# Designing a nanobody against the minor tail protein

The target is the minor tail protein: MSELAASLERIVTALEAAGVSATTDARNLNPPCAWVTVADVTTPTLCGGYQVRAAVCLIAGDFGSGQSLGALGELLDKAAEVVTFDEPVKPMTVTPPGVGVALPALVITTTT

The starting nanobody, numbered sequentially along its chain: EVQLVESGGGLVQAGGSLRLSCVASGITISGRVMAWYRQPPGNERDWVATIGRRAAFYADSVKGRFTVSRDNAKNTLYLQMNSLEPEDTATYYCWDQPENIWGQGTLVTVSS

Structure prediction before any mutation:
Amino acid sequence: MSELAASLERIVTALEAAGVSATTDARNLNPPCAWVTVADVTTPTLCGGYQVRAAVCLIAGDFGSGQSLGALGELLDKAAEVVTFDEPVKPMTVTPPGVGVALPALVITTTT
Amino acid sequence: EVQLVESGGGLVQAGGSLRLSCVASGITISGRVMAWYRQPPGNERDWVATIGRRAAFYADSVKGRFTVSRDNAKNTLYLQMNSLEPEDTATYYCWDQPENIWGQGTLVTVSS
């Protein structure tokens, strides 16, 4: 496993330990869950090597209700136990292939 | 510079106990997401335990036998290992999630 892939899988392991179903594979999203992917990669100018930041996209499974913020809050509370927030958490909308509707999501950026 | 230094490993009989220490410098460990991993001889590195902001999480194979904790005054993370089994034999590594930094490891050998 590459170091980039290993670093994302460590975040998946942490989220799963806290009770958040997580995956790096966007084709297998089954909300409520976290989709873990690369937010950015930077290199030190003098030493080489990479700094990786992960995007942890928390996706609620609350279809079409005004209760989606509560569901996202529960996911966020669990994720906050095991993922450090490098930046303010950002809202987004995701349409997972198997669901077919837009779902509310929150994006956490964290170093890994 | 962030450094993690593990200690406390050694040879122990099955059923025995050990406490591992991970002394941190360059960071303050209070409230940080940190973890223990282990690498059995000839195998990949496996997750053991994570200490989060307010709670700790464990791999199924160590639940009820291992406890992760921290002493903020000493800036030290601990892994208390009880009821050790030969399958617990591994090099144990401390990991800091926010900086993605590992210690050099401490070897635990559990004899039958």
């Amino acid at each position: 496993m590459s170091e980039l892939a290993a670093s994302l899988e460590r975040i998946v392991t942490a989220l799963e330990a806290a009770g958040v179903s997580a995956t790096t594979d966007a084709r297998n999203l089954n909300p409520p869950c976290a989709w873990v992917t690369v937010a950015d990669v930077t290199t030190p100018t003098l030493c080489g090597g990479y700094q990786v930041r992960a995007a942890v996209c928390l996706i609620a499974g609350d279809f079409g209700s005004g209760q989606s913020l509560g569901a996202l809050g529960e996911l966020l509370d669990k994720a906050a136990e095991v993922v450090t927030f490098d930046e303010p958490v950002k809202p987004m909308t995701v349409t997972p292939p198997g669901v077919g509707v837009a779902l509310p999501a929150l994006v956490i950026t964290t170093t890994t | 510079e962030v450094q993690l230094v593990e200690s406390g490993g050694g040879l122990v009989q099955a059923g025995g106990s050990l406490r591992l220490s991970c002394v941190a410098s360059g960071i303050t460990i209070s409230g940080r997401v940190m973890a223990w991993y282990r690498q059995p001889p000839g195998n990949e590195r496996d997750w053991v335990a994570t200490i989060g902001r307010r709670a700790a999480f464990y791999a199924d194979s160590v639940k009820g036998r291992f406890t992760v904790s921290r002493d903020n005054a000493k800036n030290t993370l601990y892994l208390q290992m009880n009821s050790l089994e030969p399958e617990d034999t591994a090099t144990y590594y401390c990991w800091d999630q926010p900086e993605n930094i590992w210690g050099q490891g401490t070897l635990v050998t559990v004899s039958s």

All structures and binding effects described here are inferred by computation, not observed in experiments.

Trial 1. The swap p.Gln97Glu in CDR3 makes the modelled interaction much weaker than in the starting design, which remains the reference. The binder's Gln97 hydrogen-bonds to the side chains of target Thr84 and Thr110 and to the backbone of Thr84 and Thr111. Glutamate has a similar shape, but it is charged and lacks the amide's donor group, which may matter in this version of the loop. The variant cannot be placed reliably on the target, so its contacts are unknown.

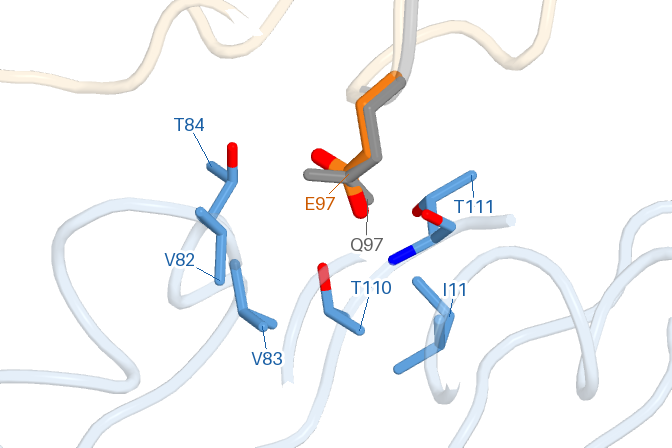
The swap p.Gln97Glu, overlaid on the reference pose, with the old side chain gray, the new one orange and target residues, including Thr84, Thr110 and Thr111, blue. The close-ups each come from a single predicted structure, whose polar contacts are dashed; the text goes by what most predictions agree on, which may be fewer bonds.

Trial 2. In CDR2, p.Phe57Tyr is predicted to be beneficial and is carried into the reference. Both rings rest against Ala17, Ala18, Glu81 and Val82, all in target helices. Tyrosine adds a hydrogen bond to Glu81, so the likely gain is a polar contact with the packing preserved. Nearby, binder Arg53 trades a hydrogen bond to Glu81 for packing against it.

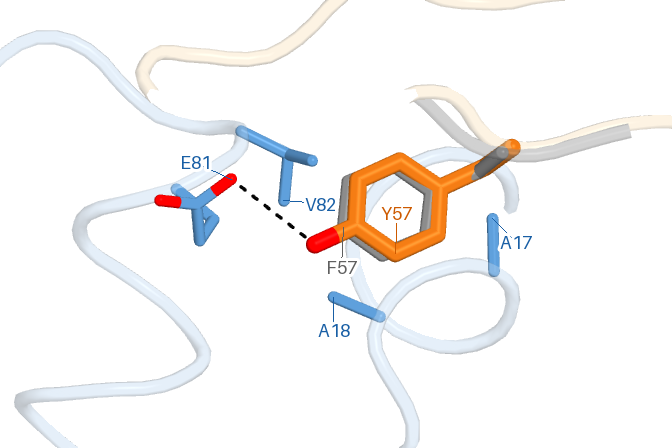
The swap p.Phe57Tyr beside target Ala17, Ala18, Glu81 and Val82.

Trial 3. With p.Tyr57Asn and p.Gln97Thr, the nanobody is expected to be a far weaker binder, and the reference stays. No dependable binding arrangement emerges. Both swaps shorten a contacting side chain: asparagine may not cover target Ala17, Ala18 and Val82 as a ring does, and threonine may not reach target Thr84. Their effects cannot be separated.

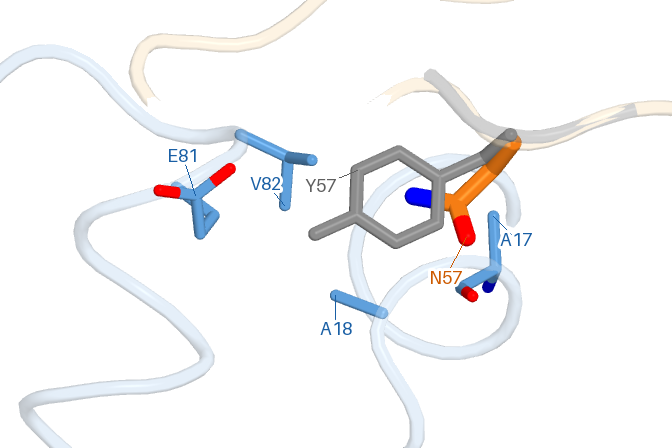
The swap p.Tyr57Asn, overlaid on the reference pose, near target Ala17, Ala18, Glu81 and Val82.

Trial 4. The CDR2 pair p.Arg53Trp and p.Arg54Gln is predicted to be deleterious and is dropped. The new residues keep their backbone hydrogen bonds and packing with target Glu81, but the salt bridge from binder Arg54 disappears. That loss need not be the cause, since the pair also introduces a bulky ring and removes the positive charge at both positions.

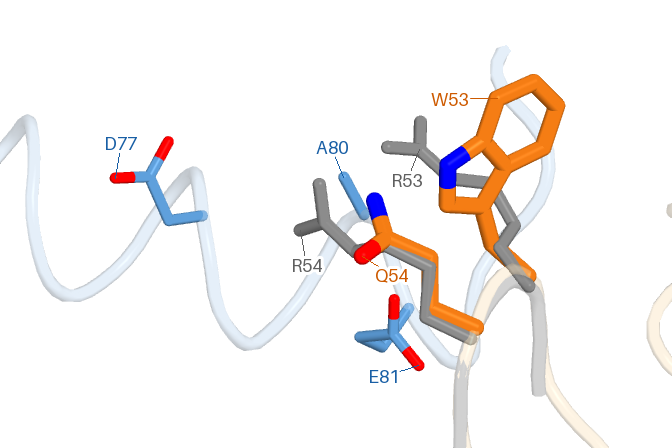
The swaps p.Arg53Trp and p.Arg54Gln with target Asp77, Ala80 and Glu81.

Trial 5. The modelled interface improves with p.Val33Ile in CDR1 and p.Arg54Lys in CDR2, and both join the reference. Valine touches only target Val82, whereas isoleucine, one carbon larger, also reaches Glu81 and Val83. Lysine keeps the backbone hydrogen bond and packing with Glu81, though not the salt bridge. Broader packing at position 33 is a plausible explanation, but neither swap is tested alone.

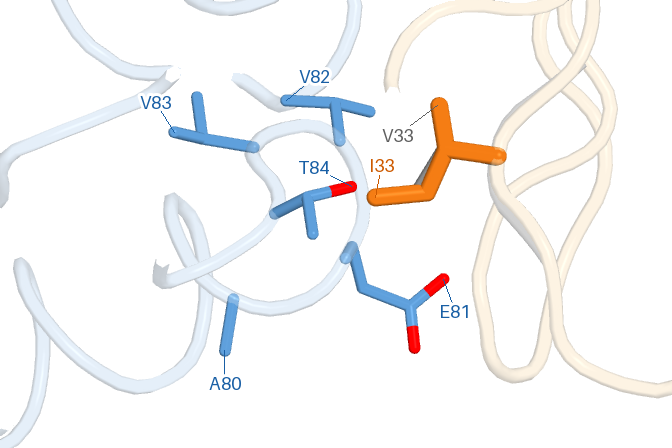
The swap p.Val33Ile against the target stretch from Ala80 to Thr84.

Trial 6. On its own, p.Arg53Lys is predicted to be neutral, so the reference keeps arginine. Lysine loses contact with target Ala80 but still lies against Glu81 and shares a backbone-to-backbone hydrogen bond with it. That bond needs no particular side chain and the positive charge is conserved, which probably explains why little changes.

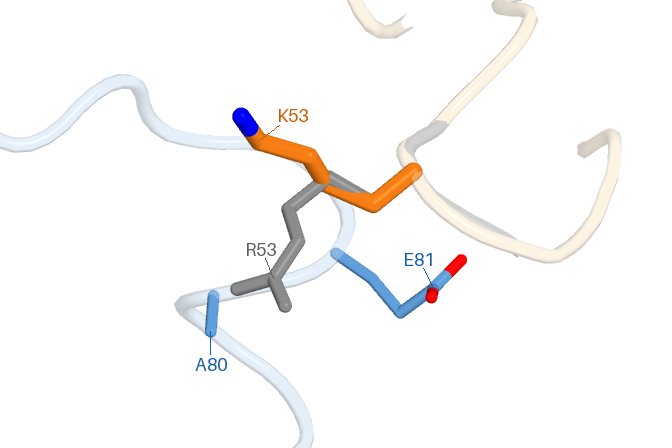
The swap p.Arg53Lys next to target Ala80 and Glu81.

Trial 7. Combining p.Arg53Lys with p.Tyr57Arg is predicted to be severely damaging, and neither is kept. The modelled complex is too uncertain to assign contacts. Because the lysine alone is neutral, suspicion falls on position 57, where a flexible, charged chain replaces the ring covering the target's nonpolar Ala17, Ala18 and Val82.

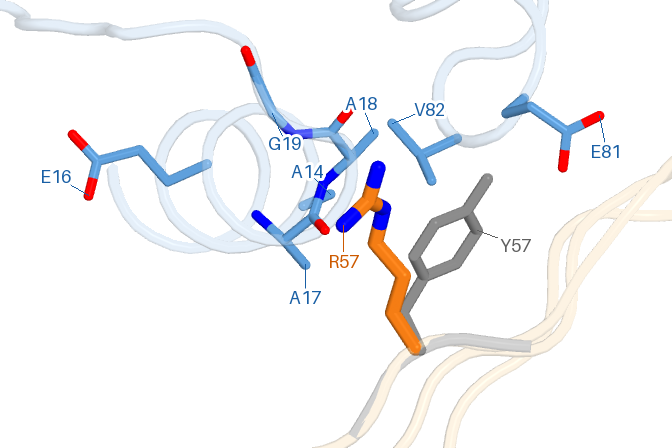
The swap p.Tyr57Arg, superposed on the reference pose, among target residues including Glu16, Ala17, Ala18, Glu81 and Val82.

Trial 8. With p.Gly52Thr in CDR2 and p.Pro98Gly in CDR3, the modelled interface deteriorates sharply, leaving the reference unchanged. Binder Gly52 only grazes target Glu81, while binder Pro98 rests on target Thr84. The variant has no reliable placement. A branched threonine could crowd CDR2, or glycine could loosen CDR3, but both ideas are conjecture.

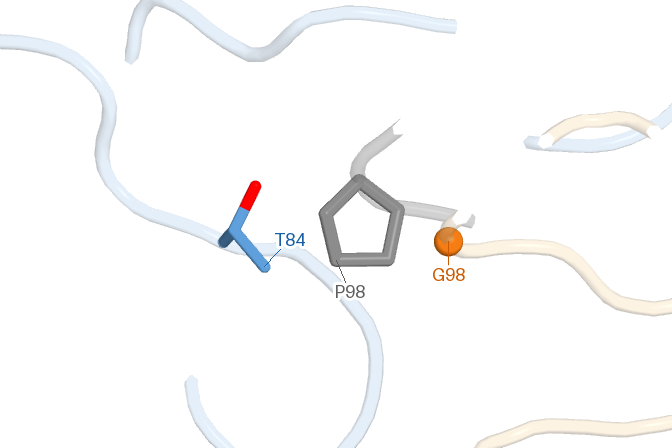
The swap p.Pro98Gly beside target Thr84.

Trial 9. Together, p.Gln97Glu and p.Pro98Ala are predicted to be advantageous, giving a new reference. Glutamate hydrogen-bonds to the side chain and backbone of target Thr84 but lacks glutamine's bonds to Thr110 and Thr111. Alanine makes less contact with Thr84 than proline. These contacts do not explain the gain. Since the same glutamate fares badly beside proline in trial 1, removing the rigid ring may let the loop accommodate it: a swap's effect can depend on its neighbour.

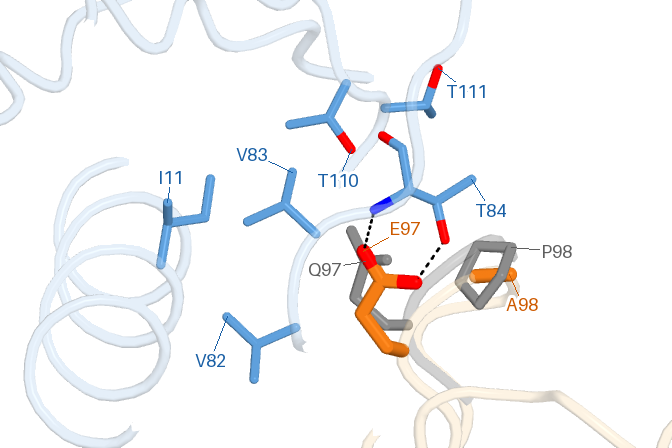
The swaps p.Gln97Glu and p.Pro98Ala near target Thr84, Thr110 and Thr111.

Trial 10. The modelled interaction gets much weaker with p.Ile33Asn and p.Asn100Asp, so both are discarded. No trustworthy complex results. Polar asparagine probably suits target Val82 and Val83 less well than isoleucine does. In CDR3, binder Asn100 hydrogen-bonds to target Glu3 and Arg10, and an aspartate there might be repelled by Glu3. Either swap could be responsible.

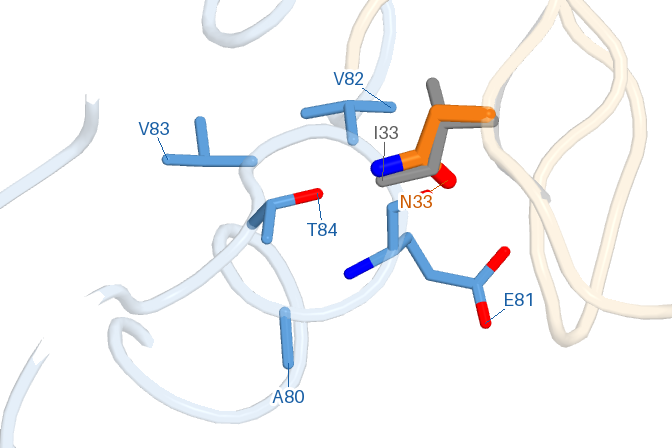
The swap p.Ile33Asn, overlaid on the reference pose, along target Ala80 to Thr84.

Trial 11. A variant carrying p.Tyr57Phe and p.Asn100Gly is expected to be a weaker binder, and the reference holds. Phenylalanine preserves the ring's packing but gives up the hydrogen bond to target Glu81, reversing trial 2. Glycine makes no lasting contact, whereas asparagine bonds to target Glu3 and Arg10 and leans on Thr112. Both losses plausibly contribute.

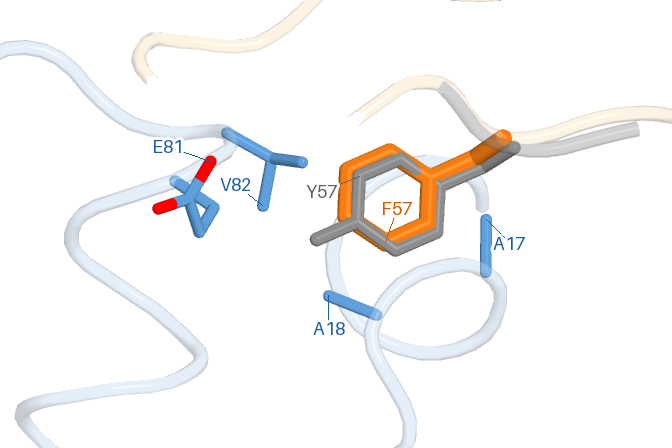
The swap p.Tyr57Phe with target Ala17, Ala18, Glu81 and Val82.

Trial 12. The pairing of p.Arg53Lys and p.Ala98Tyr is predicted to be deleterious and is not adopted. Lysine reproduces arginine's contacts with target Glu81, and tyrosine packs against target Thr84, which alanine hardly reaches. The added contact does not explain the decline. Given trial 6, tyrosine is the likelier cause, perhaps because its bulk disturbs CDR3.

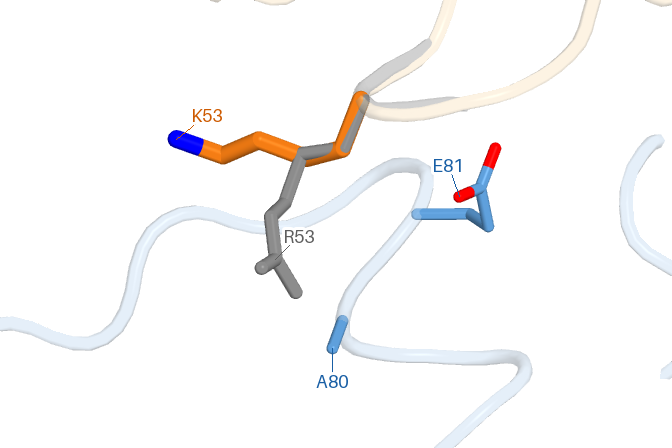
The swap p.Arg53Lys alongside target Ala80 and Glu81.

Trial 13. Introducing p.Ile33Phe and p.Lys54Asn makes the modelled interface deteriorate greatly, and the reference is retained. How this variant would sit on the target is unclear. Phenylalanine may be too large for isoleucine's place against target Glu81, Val82 and Val83, while asparagine removes a positive charge beside Glu81. The trial does not distinguish these possibilities.

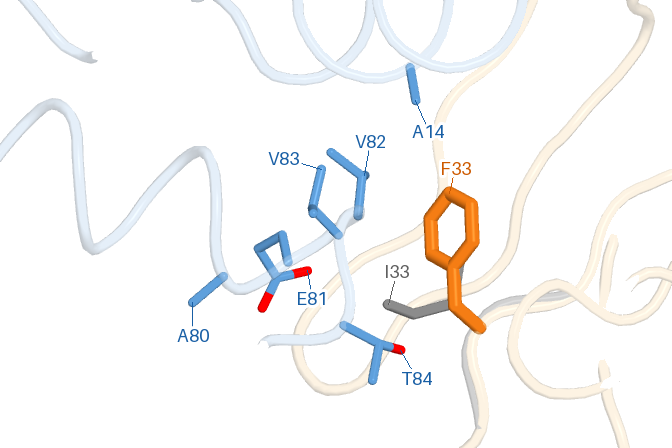
The swap p.Ile33Phe, superposed on the reference pose, with target Ala14 and Ala80 to Thr84.

Trial 14. The swaps p.Gly52Ser and p.Asn100Asp are predicted to be highly damaging and are set aside. Serine gains a hydrogen bond and packing with target Glu81, and binder Lys54 gains a salt bridge to it. Aspartate still touches target Thr112 and replaces the hydrogen bonds to Glu3 and Arg10 with a salt bridge to Arg10. However, binder Arg53 and Lys54 lose their backbone hydrogen bonds to Glu81, and Arg53 also loses its packing there. This suggests that new salt bridges may not compensate for a displaced CDR2 backbone.

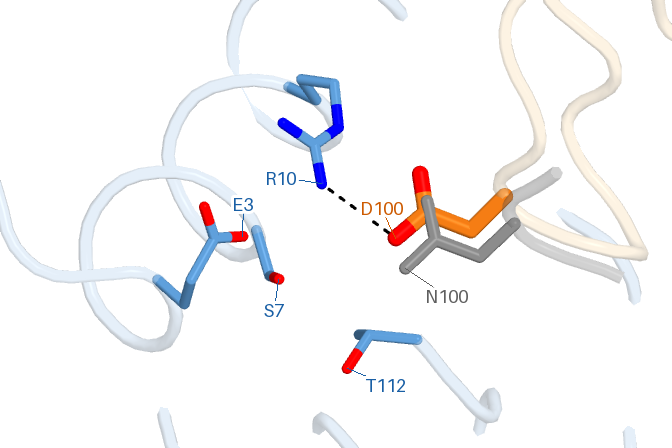
The swap p.Asn100Asp among target Glu3, Ser7, Arg10 and Thr112.

Trial 15. With p.Tyr57Phe and p.Ala98Lys, the design is expected to be a much weaker binder, so the reference stands. The ring keeps its packing but again loses the hydrogen bond to target Glu81. Lysine finds no stable partner, where alanine lightly touches target Thr84. These modest contact changes do not fully explain so large a decline.

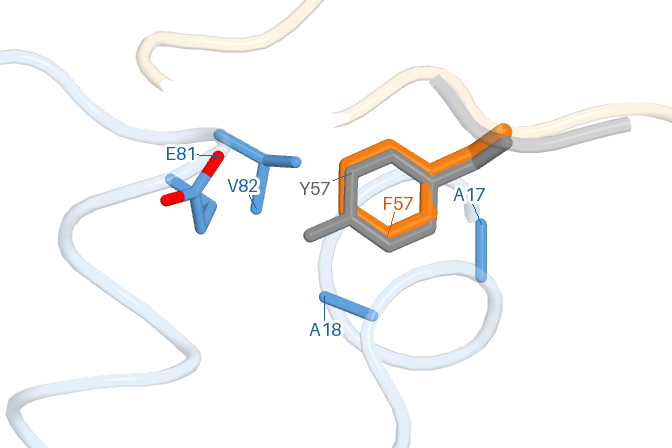
The swap p.Tyr57Phe near target Ala17, Ala18, Glu81 and Val82.

Trial 16. The modelled interaction gets far weaker under p.Tyr57Asn and p.Trp95Tyr, and neither is carried forward. In the reference, Trp95 of CDR3 lies against target Arg10, and a broad aromatic face generally suits arginine's flat, charged end. Shrinking this ring while removing the one at position 57 may weaken separate patches at once, although the variant yields no reliable structure to check.

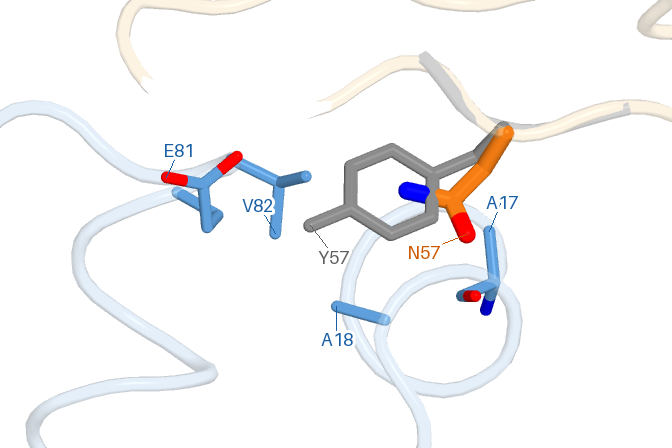
The swap p.Tyr57Asn, laid over the reference pose, beside target Ala17, Ala18, Glu81 and Val82.

Trial 17. The single swap p.Glu97Phe is predicted to be strongly deleterious, and the reference keeps glutamate. The variant's binding geometry is unresolved. A phenyl ring cannot reproduce glutamate's hydrogen bonds to the side chain and backbone of target Thr84, and it is probably too bulky and nonpolar for this threonine-rich site.

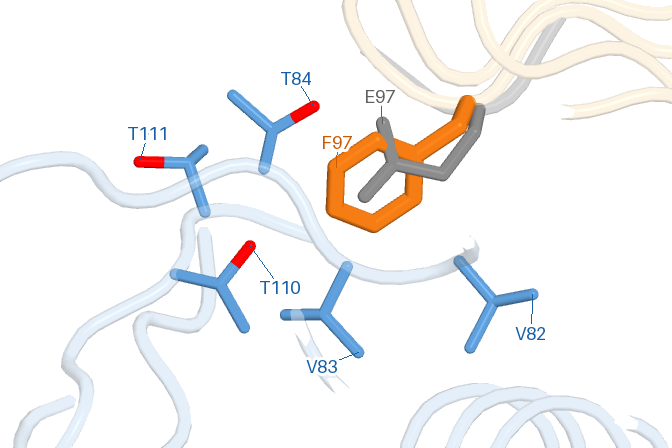
The swap p.Glu97Phe, overlaid on the reference pose, near target Thr84, Thr110 and Thr111.

Trial 18. Alone, p.Tyr57Arg makes the modelled interaction far weaker and is rejected. As in trial 7, no convincing complex is found, but here the effect is isolated to position 57. Although arginine could in principle pair with target Glu81, the neighbouring Ala17, Ala18 and Val82 appear to need an aromatic ring over them.

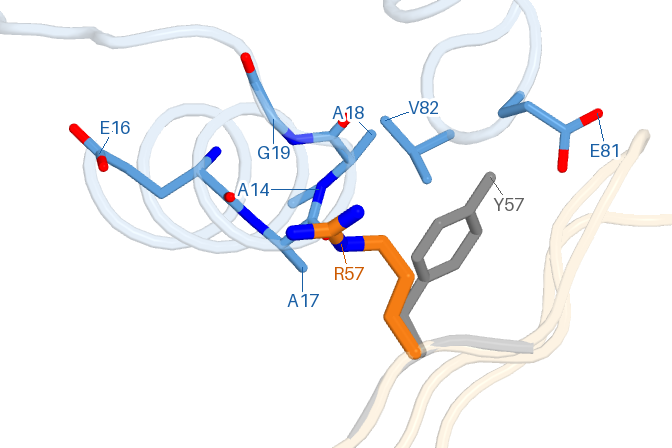
The swap p.Tyr57Arg, laid over the reference pose, with target residues including Ala17, Ala18, Glu81 and Val82.

Trial 19. The combination of p.Ile33Met and p.Trp95Gln is predicted to be very damaging, and the reference is unchanged. The variant cannot be positioned with confidence. Methionine is hydrophobic but more flexible than isoleucine, so it may fit target Val82 and Val83 less snugly, and glutamine removes an aromatic face from target Arg10. Neither swap can be blamed individually.

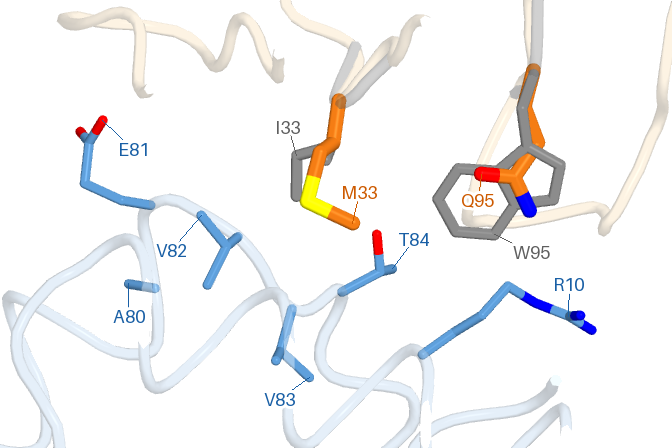
The swaps p.Ile33Met and p.Trp95Gln, superposed on the reference pose, with target Arg10 and Ala80 to Thr84.

The best design overall is the reference from trial 9, carrying p.Val33Ile, p.Arg54Lys, p.Phe57Tyr, p.Gln97Glu and p.Pro98Ala. Its interface is modelled with confidence, and it is expected to be a much stronger binder than the starting nanobody.

Its sequence is: EVQLVESGGGLVQAGGSLRLSCVASGITISGRIMAWYRQPPGNERDWVATIGRKAAYYADSVKGRFTVSRDNAKNTLYLQMNSLEPEDTATYYCWDEAENIWGQGTLVTVSS

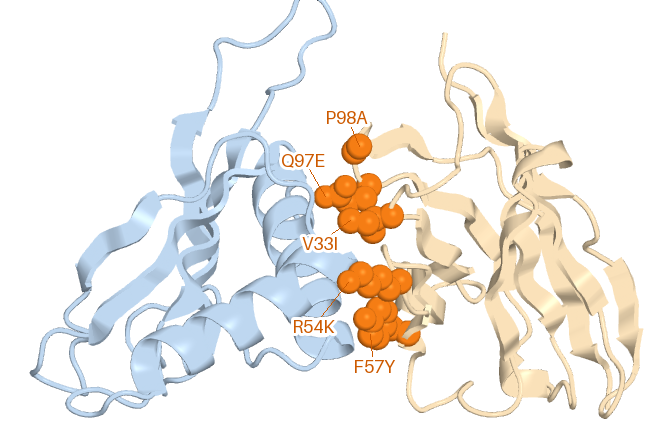
The whole final complex, with the target pale blue, the binder pale orange and the side chains that differ from the start as orange spheres.

The predictions favor a binder that covers the target's stretch from Glu81 to Thr84 with both packing and hydrogen bonds. The clearest preference is tyrosine at binder position 57, whose ring covers target Ala17, Ala18 and Val82 while it bonds to Glu81. Phenylalanine is second best, and designs with arginine or asparagine there fare very poorly. Position 33 appears to suit a medium-sized, branched hydrophobic residue such as isoleucine, though all the evidence comes from paired swaps. Binder residues 53 to 55 hold target Glu81 through their backbone, and the favored designs keep glycine at 52 and positive side chains at 53 and 54, without requiring a salt bridge.

In CDR3, the predictions favor a hydrogen-bonding residue at 97 facing target Thr84, best as glutamate with a small alanine at 98. Glutamate beside Pro98 and phenylalanine at 97 are disfavored, as are the tested pairs with large residues at 98. Binder Asn100 links target Glu3 and Arg10, while binder Tyr37, Trp95 and Trp102 pack against that arginine, and every pair that replaces Trp95 or Asn100 loses ground. Binder Trp47 covers target Thr13 and Ala17, but like the other framework contacts it is untested. Overall, the predictions argue against stripping aromatic contacts, disturbing the CDR2 backbone or choosing a swap for its charge alone.